# Fitting a minibinder to an Actinomyces PadR protein

How does a small helical protein grip a surface that mixes charged arginines, exposed aromatic rings and a loop of proline, serine and glycine? Charges need partners or water, rings favor close packing, and such a loop offers few large side chains to hold.

This is the problem posed by a PadR N-terminal domain-containing transcription regulator from Actinomyces, paired here with a 91-residue minibinder. Every structure and outcome comes from a computer model's assessment of the complex, not from measurement.

Target sequence: MTGPARASKTTAAGTAEPQLRKGALELAVLALVERAEPDGIYGGALIEELAAFPALAAPQGTVYPLLSRLRAVGVVETTWQESPSGPPRRYYLLTQAGRERLAAQRRVWLALSRDMTALLGGTTRPDRPARSTRSAQPGHPTRSPQATTRTTKEKTREHR

Starting binder: QSLRYYIYKFLPTEEERRRFFAAFNKKLKEFGLKDLDEFGRLYQALKEAEQAGDEEAIATLSEKQDQALEILLLFMEQQFEEAKRRRAAAA

Computed backbone of the complex, before any changes:
Amino acid sequence: MTGPARASKTTAAGTAEPQLRKGALELAVLALVERAEPDGIYGGALIEELAAFPALAAPQGTVYPLLSRLRAVGVVETTWQESPSGPPRRYYLLTQAGRERLAAQRRVWLALSRDMTALLGGTTRPDRPARSTRSAQPGHPTRSPQATTRTTKEKTREHR
Amino acid sequence: QSLRYYIYKFLPTEEERRRFFAAFNKKLKEFGLKDLDEFGRLYQALKEAEQAGDEEAIATLSEKQDQALEILLLFMEQQFEEAKRRRAAAA
Repeated sequence: MTGPARASKTTAAGTAEPQLRKGALELAVLALVERAEPDGIYGGALIEELAAFPALAAPQGTVYPLLSRLRAVGVVETTWQESPSGPPRRYYLLTQAGRERLAAQRRVWLALSRDMTALLGGTTRPDRPARSTRSAQPGHPTRSPQATTRTTKEKTREHR
Repeated sequence: QSLRYYIYKFLPTEEERRRFFAAFNKKLKEFGLKDLDEFGRLYQALKEAEQAGDEEAIATLSEKQDQALEILLLFMEQQFEEAKRRRAAAA
């Protein structure tokens, strides 16, 4: 049997988009845990804080596995605190390794973000650059063919 | 304190507890847990391991168990808040 037709419903979640989002989400989580120092933050509050950033909003099923992995590798640690509205909550804090990881990821992200923004907002491909042929030839043939020249080139790049 | 203590503290009526357990038992099934007692043992084991600083005991918990603990505790708090809102609306 050929594969199920519905498996391709994982549309924008191909390999690139989920990986890009995961890296950004880890950085966002570490940054929010840092912002909560010295008291720490519990997972529910962290999810609420992420929701204030729509591109970073993530459900429990994504955030808690990430927190669990960060704890397992020693990037965050937990402490238990009583809650006036329910059972004790587990609060997350950065370890020293976590602060170092956040600092490194922050540097890489800021540099990458700057460069990707320039690249993605920037230039069209070099058209066959008309080559600056100086117009010695205006390019005007005496008969104009039908208008099916492909419009063209996919030149979506335009300077200026 | 056990998880039953908090359930009785924040859900003082039988009607609230019945509603809670109906929802909570469905949620527990999503994580392969039979009942509150099984979840309570997971919760207590992790809490004791963390309080003792027993990193080997913490490490023996699977990532799935750790994830389940957090999601189920949050769900429990949400159920307590819903019950509180119902009481306020009925007043």

Each candidate adds one mutation to the current lead, meaning the best design so far. Mutations are always in the binder.

## Candidate 1: L74N

L74, in helix 5 of the starting binder, only grazes the target's Q60 and Y64. The binder with L74N is predicted to be a far weaker hit than the current lead.

N74 makes no stable target contact, and binder residues K47 and E50 stop packing against the target's W80. The leucine may support the binder's own packing in a way that polar asparagine cannot.

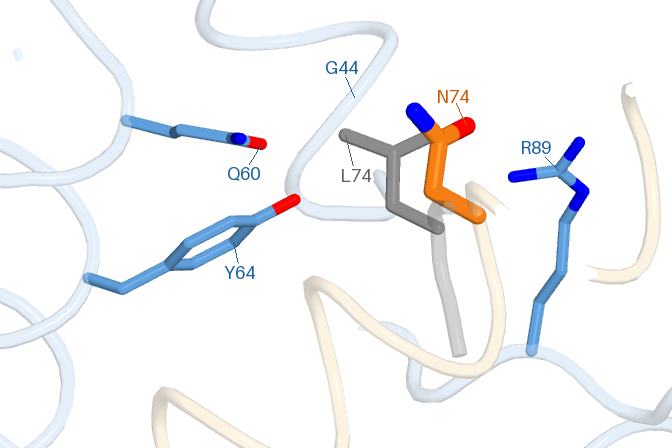
L74N near target G44, Q60, Y64 and R89, with the old side chain in gray, the new one in orange and target residues in blue. Throughout, dashed lines are the polar contacts of just the one model drawn; only those that persist from model to model count as bonds in the text.

## Candidate 2: Y6L

Y6, in helix 1, hydrogen-bonds to the target's E82 and rests against its P87 and P88. Following Y6L, predicted affinity falls far below that of the current lead.

The model cannot place this binder with confidence. Aromatic rings stack well against proline, so losing the ring is a plausible cause.

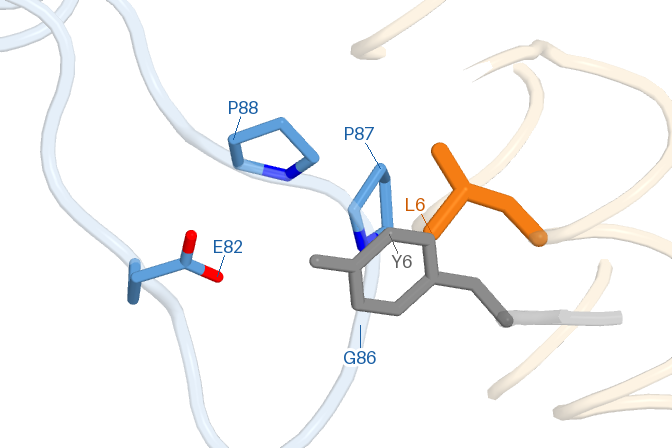
Y6L with target E82, G86, P87 and P88.

## Candidate 3: L69V

L69, in helix 5, lies against W80 on a target strand. Compared with the current lead, the binder carrying L69V shows a large loss of predicted affinity.

No reliable binding arrangement emerges. Valine is shorter and less suited to helices, so it may fail to reach the tryptophan or may unsettle helix 5.

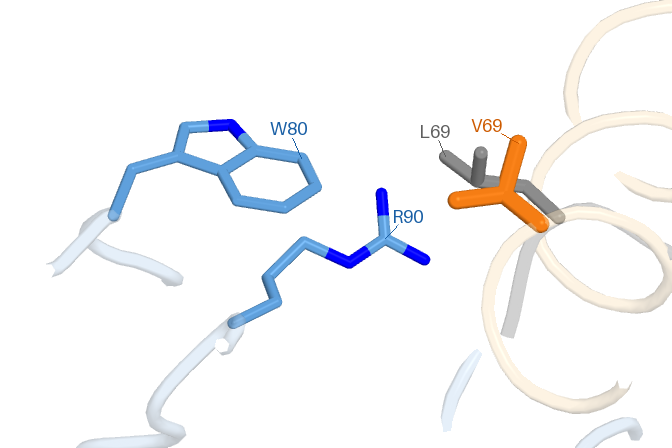
L69V with target W80 and R90.

## Candidate 4: I71L

I71, also in helix 5, contacts the target's Q60 and Y64. Carrying I71L, the binder forms a modelled interaction that roughly matches that of the current lead.

Leucine keeps both contacts, suggesting that this spot accepts either shape of hydrophobic side chain. The mutation is not carried forward.

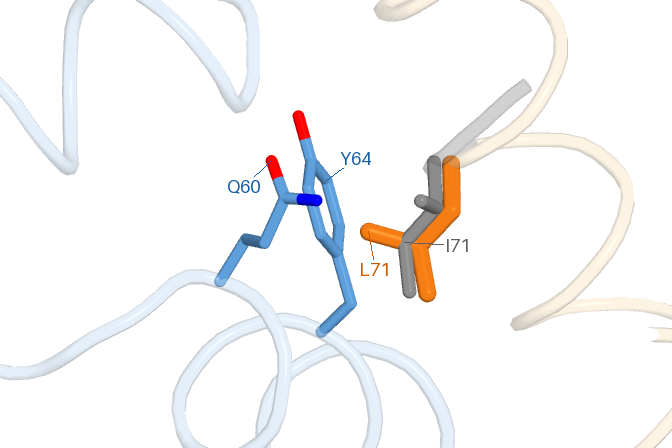
I71L with target Q60 and Y64.

## Candidate 5: Y6T

Y6T puts threonine in place of the tyrosine that meets the target's E82, P87 and P88. This binder is predicted to be a much weaker hit than the current lead.

Its position on the target is uncertain. Threonine retains a hydroxyl group, but that apparently cannot replace the reach and flat face of tyrosine.

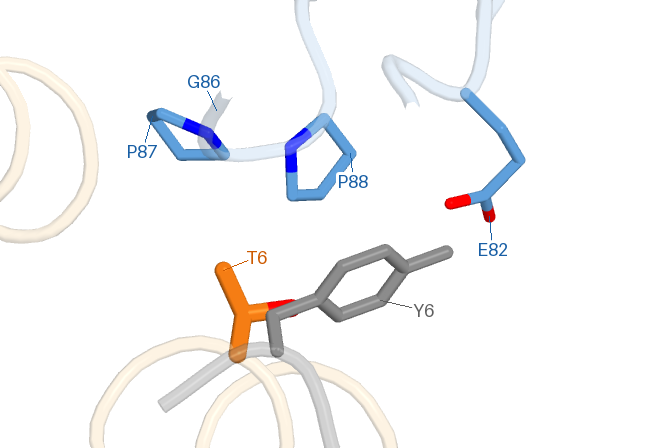
Y6T with target E82, G86, P87 and P88.

## Candidate 6: F80L

F80, in helix 5, covers G86 and P87 of the target loop. With the current lead as reference, computed affinity decreases after F80L.

Leucine only brushes the loop, the binder shifts, and its Y43 and K47 lose contact with the target's W80. A broad ring probably suits the exposed backbone around glycine and helps set the binder's orientation.

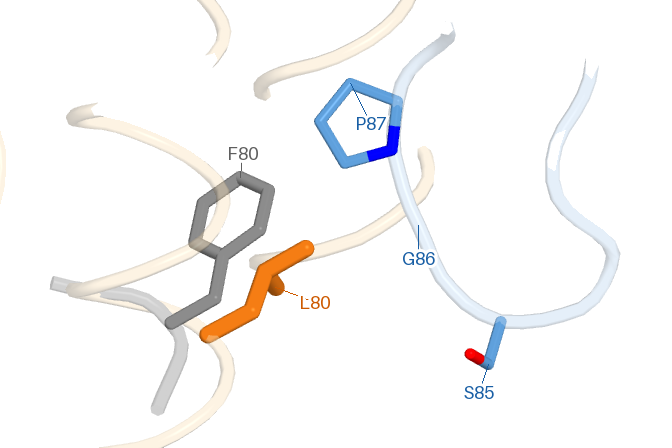
F80L with target S85, G86 and P87.

## Candidate 7: Y43N

Y43, in helix 3, packs against the target's W80. Relative to the current lead, the Y43N binder shows a large loss of predicted affinity.

Asparagine finds no lasting contact, and the binder's E50 loses its links to target R71 and T78. The tyrosine likely helps seat helix 3 so that other residues can reach their partners.

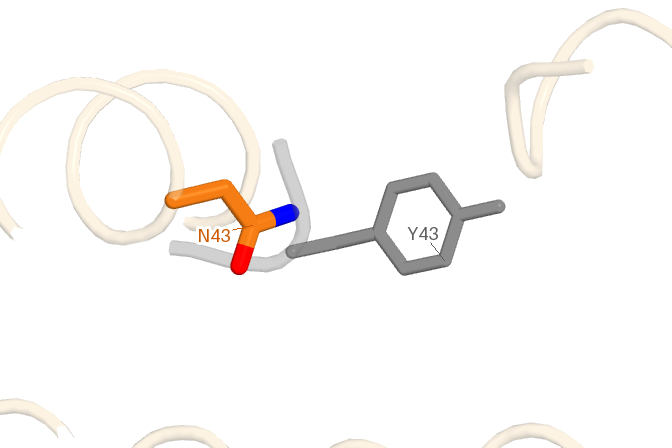
Y43N with the old binder laid onto the new pose and no target residue close enough to be drawn.

## Candidate 8: E81K

E81, in helix 5, lightly touches the target's S85. Carrying E81K, the binder is predicted to interact more strongly than the current lead, and it takes over that role.

K81 packs against S85, while the binder's Y6 gains contact with target G86 and loses its hydrogen bond to E82. Lysine's long chain may fit the loop better. It also sits near the target's positive R89, so simple charge matching does not explain the gain.

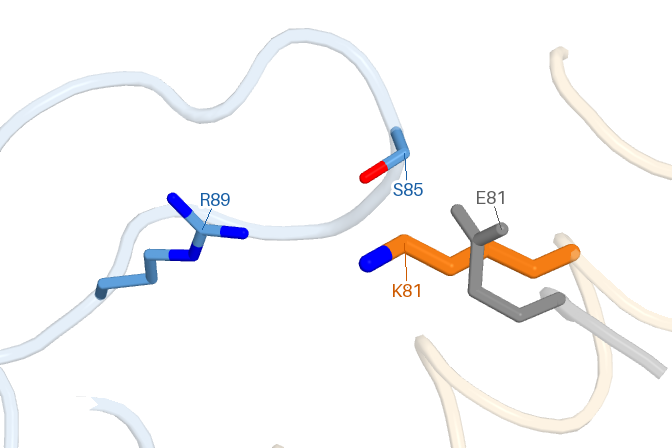
E81K with target S85 and R89.

## Candidate 9: L74N

In the current lead, which now includes E81K, L74 skims the target's G44, Q60 and Y64. Adding L74N gives a far weaker predicted hit.

N74 still grazes Q60 and Y64, but binder residues Y43 and L46 come away from the target's W80. Contacts there suffer in both backgrounds, which suggests an indirect, structural role for the leucine.

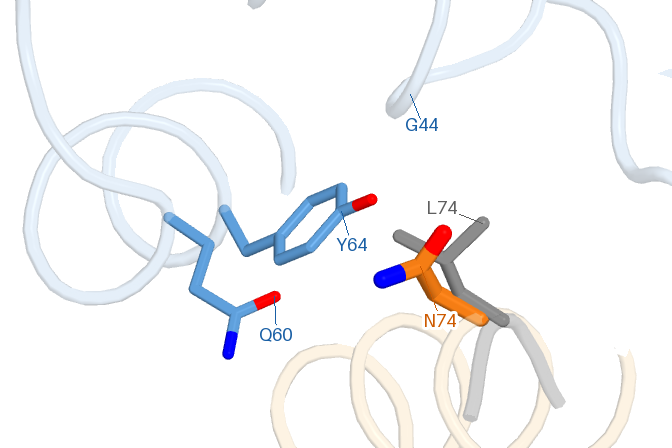
L74N with target G44, Q60 and Y64.

## Candidate 10: I58E

I58, in helix 4, makes marginal contact with the target's R71. Following I58E, predicted affinity stays near that of the current lead, and the mutation is not kept.

Glutamate could in principle pair with the arginine, yet it forms no steady target contact. This position seems to contribute little with either residue.

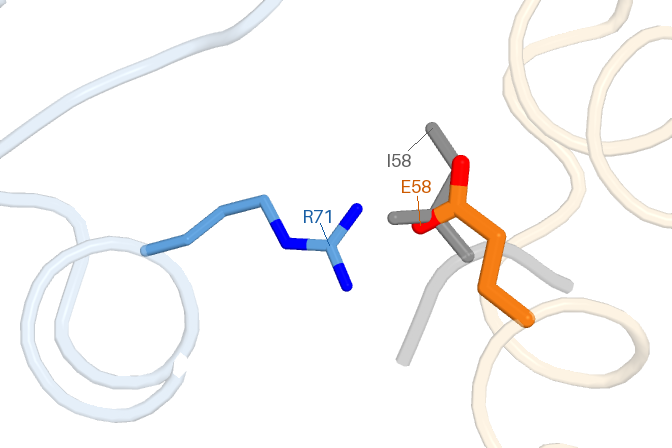
I58E with target R71.

## Candidate 11: L61E

L61 sits in a binder loop, just within reach of the target's R71. Compared with the current lead, the binder carrying L61E loses computed affinity.

E61 finds no stable partner on the target, and the binder's L46 loses its packing against target W80 and R90. The leucine may help hold the neighboring helices in place, a job poorly suited to a charged side chain.

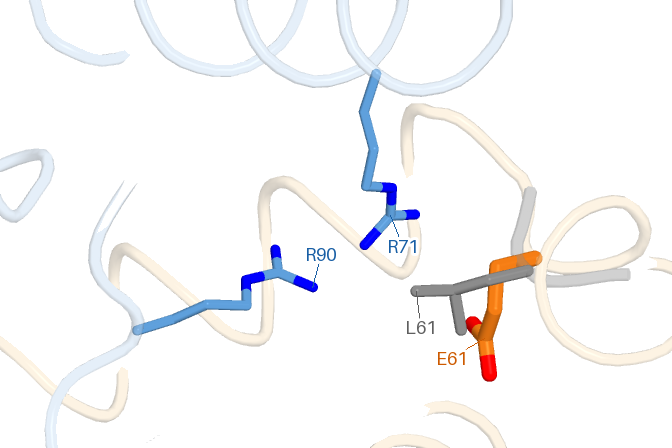
L61E with target R71 and R90.

## Candidate 12: Y6A

Y6 now lies across the target's G86, P87 and P88. Carrying Y6A, the binder forms a far weaker modelled interaction than the current lead.

The model finds no convincing placement. Since the current lead already lacks the hydrogen bond from Y6 to target E82, the loss points toward ring packing as the tyrosine's main contribution.

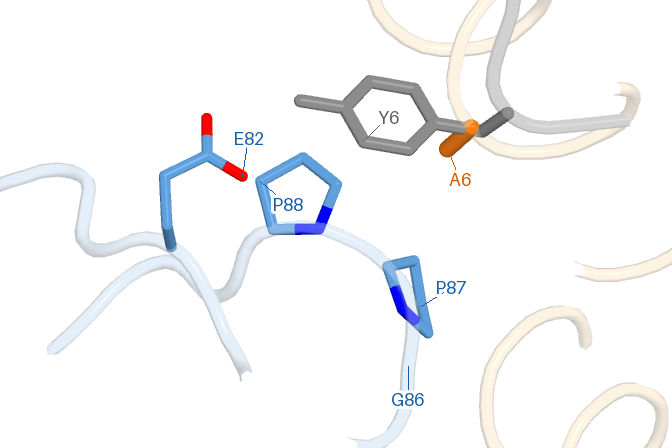
Y6A with target E82, G86, P87 and P88.

## Candidate 13: E77N

E77, in helix 5, hydrogen-bonds to the target's S83 and S85, packs against S85 and forms a salt bridge with R89. The binder with E77N is predicted to be a weaker hit than the current lead.

Asparagine makes only glancing contacts, and the binder's F80 and K81 lose some packing on the loop. Polarity alone seems insufficient without glutamate's length or charge.

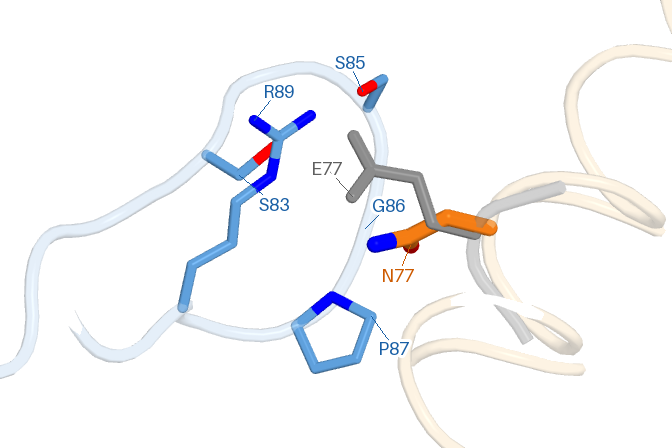
E77N with target S83, S85, G86, P87 and R89.

## Candidate 14: E50Y

E50, in helix 3, forms salt bridges with target R71 and R90, hydrogen-bonds to T78 and W80, and leans on W80. After E50Y, predicted affinity decreases relative to the current lead.

Tyrosine keeps a hydrogen bond to T78 and packs against T78, W80 and R90. That added packing apparently does not repay the lost salt bridges and hydrogen bond to W80.

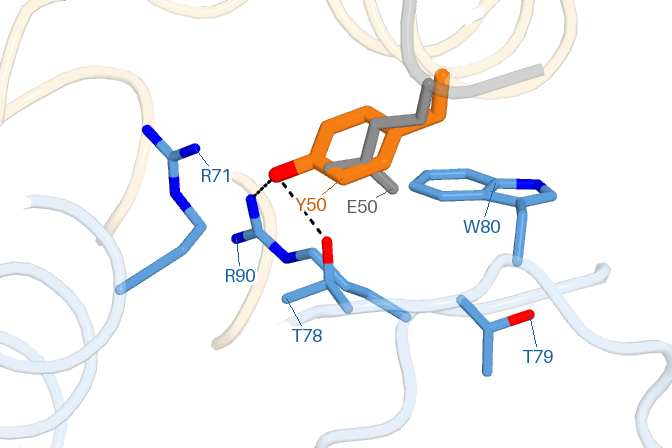
E50Y with target R71, T78, T79, W80 and R90.

## Candidate 15: Y6L

Y6L, this time alongside E81K, replaces the ring that spans the target's G86, P87 and P88. Against the current lead, this binder shows a large loss of predicted affinity.

Leucine reaches only P87, and binder residues Y43 and L46 lose contact with the target's W80. With leucine, threonine and alanine all falling short, the loop appears to favor a broad aromatic face.

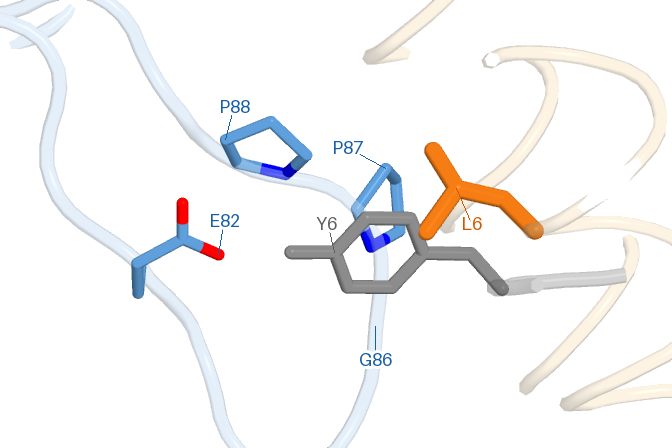
Y6L with target E82, G86, P87 and P88.

## Candidate 16: E63L

E63, early in helix 5, touches the target's P65 and forms a salt bridge with its R69. Carrying E63L, the binder is expected to interact far more weakly than the current lead.

Leucine rests against R69 but cannot pair with its charge, and binder Y43 and L46 leave the target's W80. The glutamate may help orient the binder, or stabilize the start of its helix, as acidic residues often do.

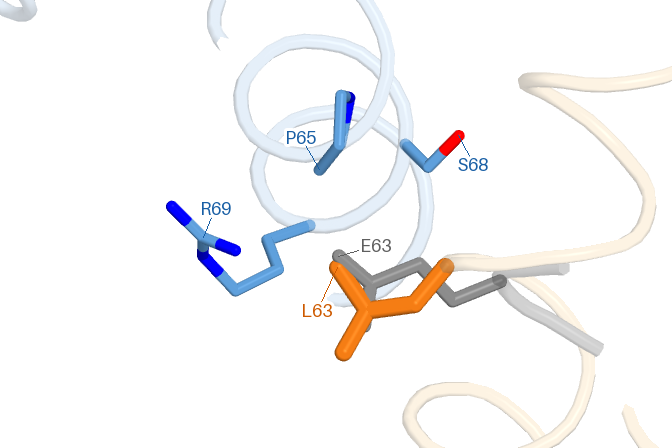
E63L with target P65, S68 and R69.

## Candidate 17: E77V

E77V replaces the glutamate that links the target's S83, S85 and R89. The resulting binder is a weaker predicted hit than the current lead.

Valine keeps the packing against S85 but loses the hydrogen bonds and salt bridge. Together with E77N, this suggests that the position needs a long, acidic side chain.

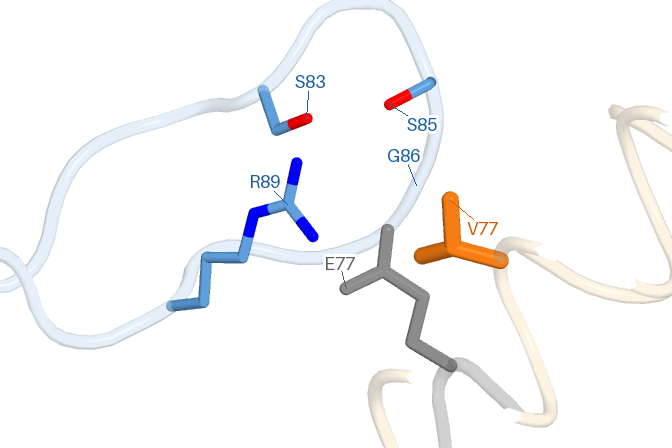
E77V with target S83, S85, G86 and R89.

## Candidate 18: D66V

D66, in helix 5, touches and hydrogen-bonds to the target's S68 and forms salt bridges with R71 and R90. Following D66V, predicted affinity increases over the current lead, and the mutation is kept.

Valine merely brushes R90, so its own contacts do not explain the gain. Elsewhere, binder E55 pairs with target R71, binder K47 reaches target P88, and binder Y6 regains its hydrogen bond to target E82, while some other contacts are lost. Removing the aspartate may relieve crowding among the binder's acidic residues or reduce the cost of taking a charge out of water.

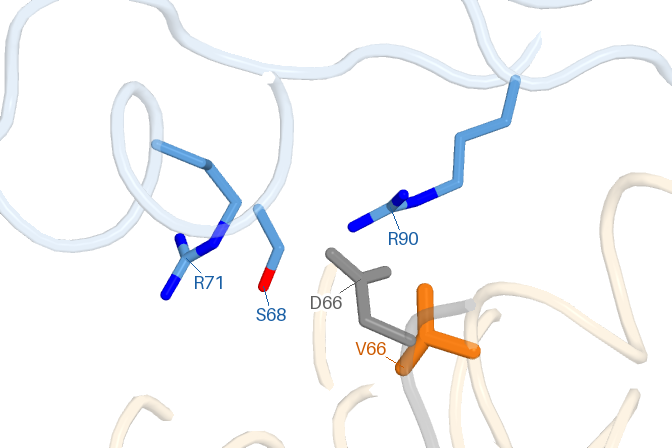
D66V with target S68, R71 and R90.

## The final design: E81K and D66V

The best design of the series carries E81K and D66V. It is predicted to bind far better than the starting binder, and its interface is modelled with confidence.

Final binder: QSLRYYIYKFLPTEEERRRFFAAFNKKLKEFGLKDLDEFGRLYQALKEAEQAGDEEAIATLSEKQVQALEILLLFMEQQFKEAKRRRAAAA

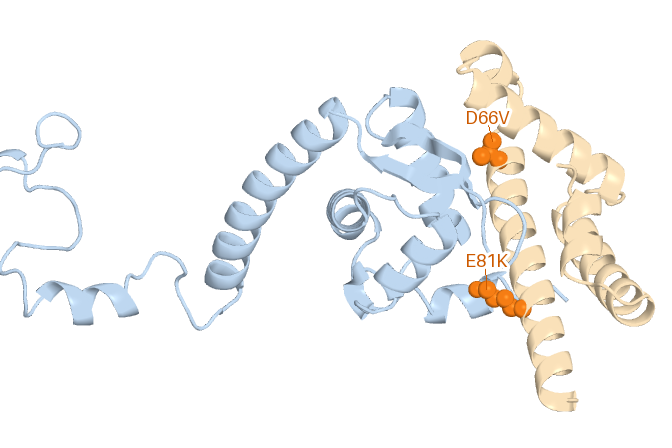
The whole final complex, with the target in pale blue, the binder in pale orange and the side chains that differ from the start as orange spheres.

## What this target wants from a binder

The predictions favor aromatic rings against the target's loop from P84 to P88. Binder Y6 tolerates none of the replacements tried, and phenylalanine outperforms leucine at position 80. The binder's F10 also covers this loop, though its contribution is untested. At binder position 81, lysine is preferred to glutamate despite a nearby target arginine.

Around the target's W80, the predictions favor substantial aromatic or hydrophobic side chains, notably binder Y43 and L69. The smaller replacements tried there are very costly. Leucine is also preferred at binder positions 61 and 74, so sparse target contact does not make a residue safe to replace with a polar one.

Acidic residues are favored at particular positions. Binder E50 engages target T78, W80 and R90, while binder E77 joins target S83, S85 and R89. Binder E70 also pairs with target R90 but is untested. Glutamate beats leucine at binder position 63, although its salt bridge is absent from the final model.

The predictions argue against placing an acid beside every arginine. Glutamate brings no gain at binder position 58 and a loss at 61, and valine outperforms a salt-bridged aspartate at 66. The favored binder keeps its rings on the loop, its packing around the tryptophan, and its glutamates at positions 50, 63 and 77.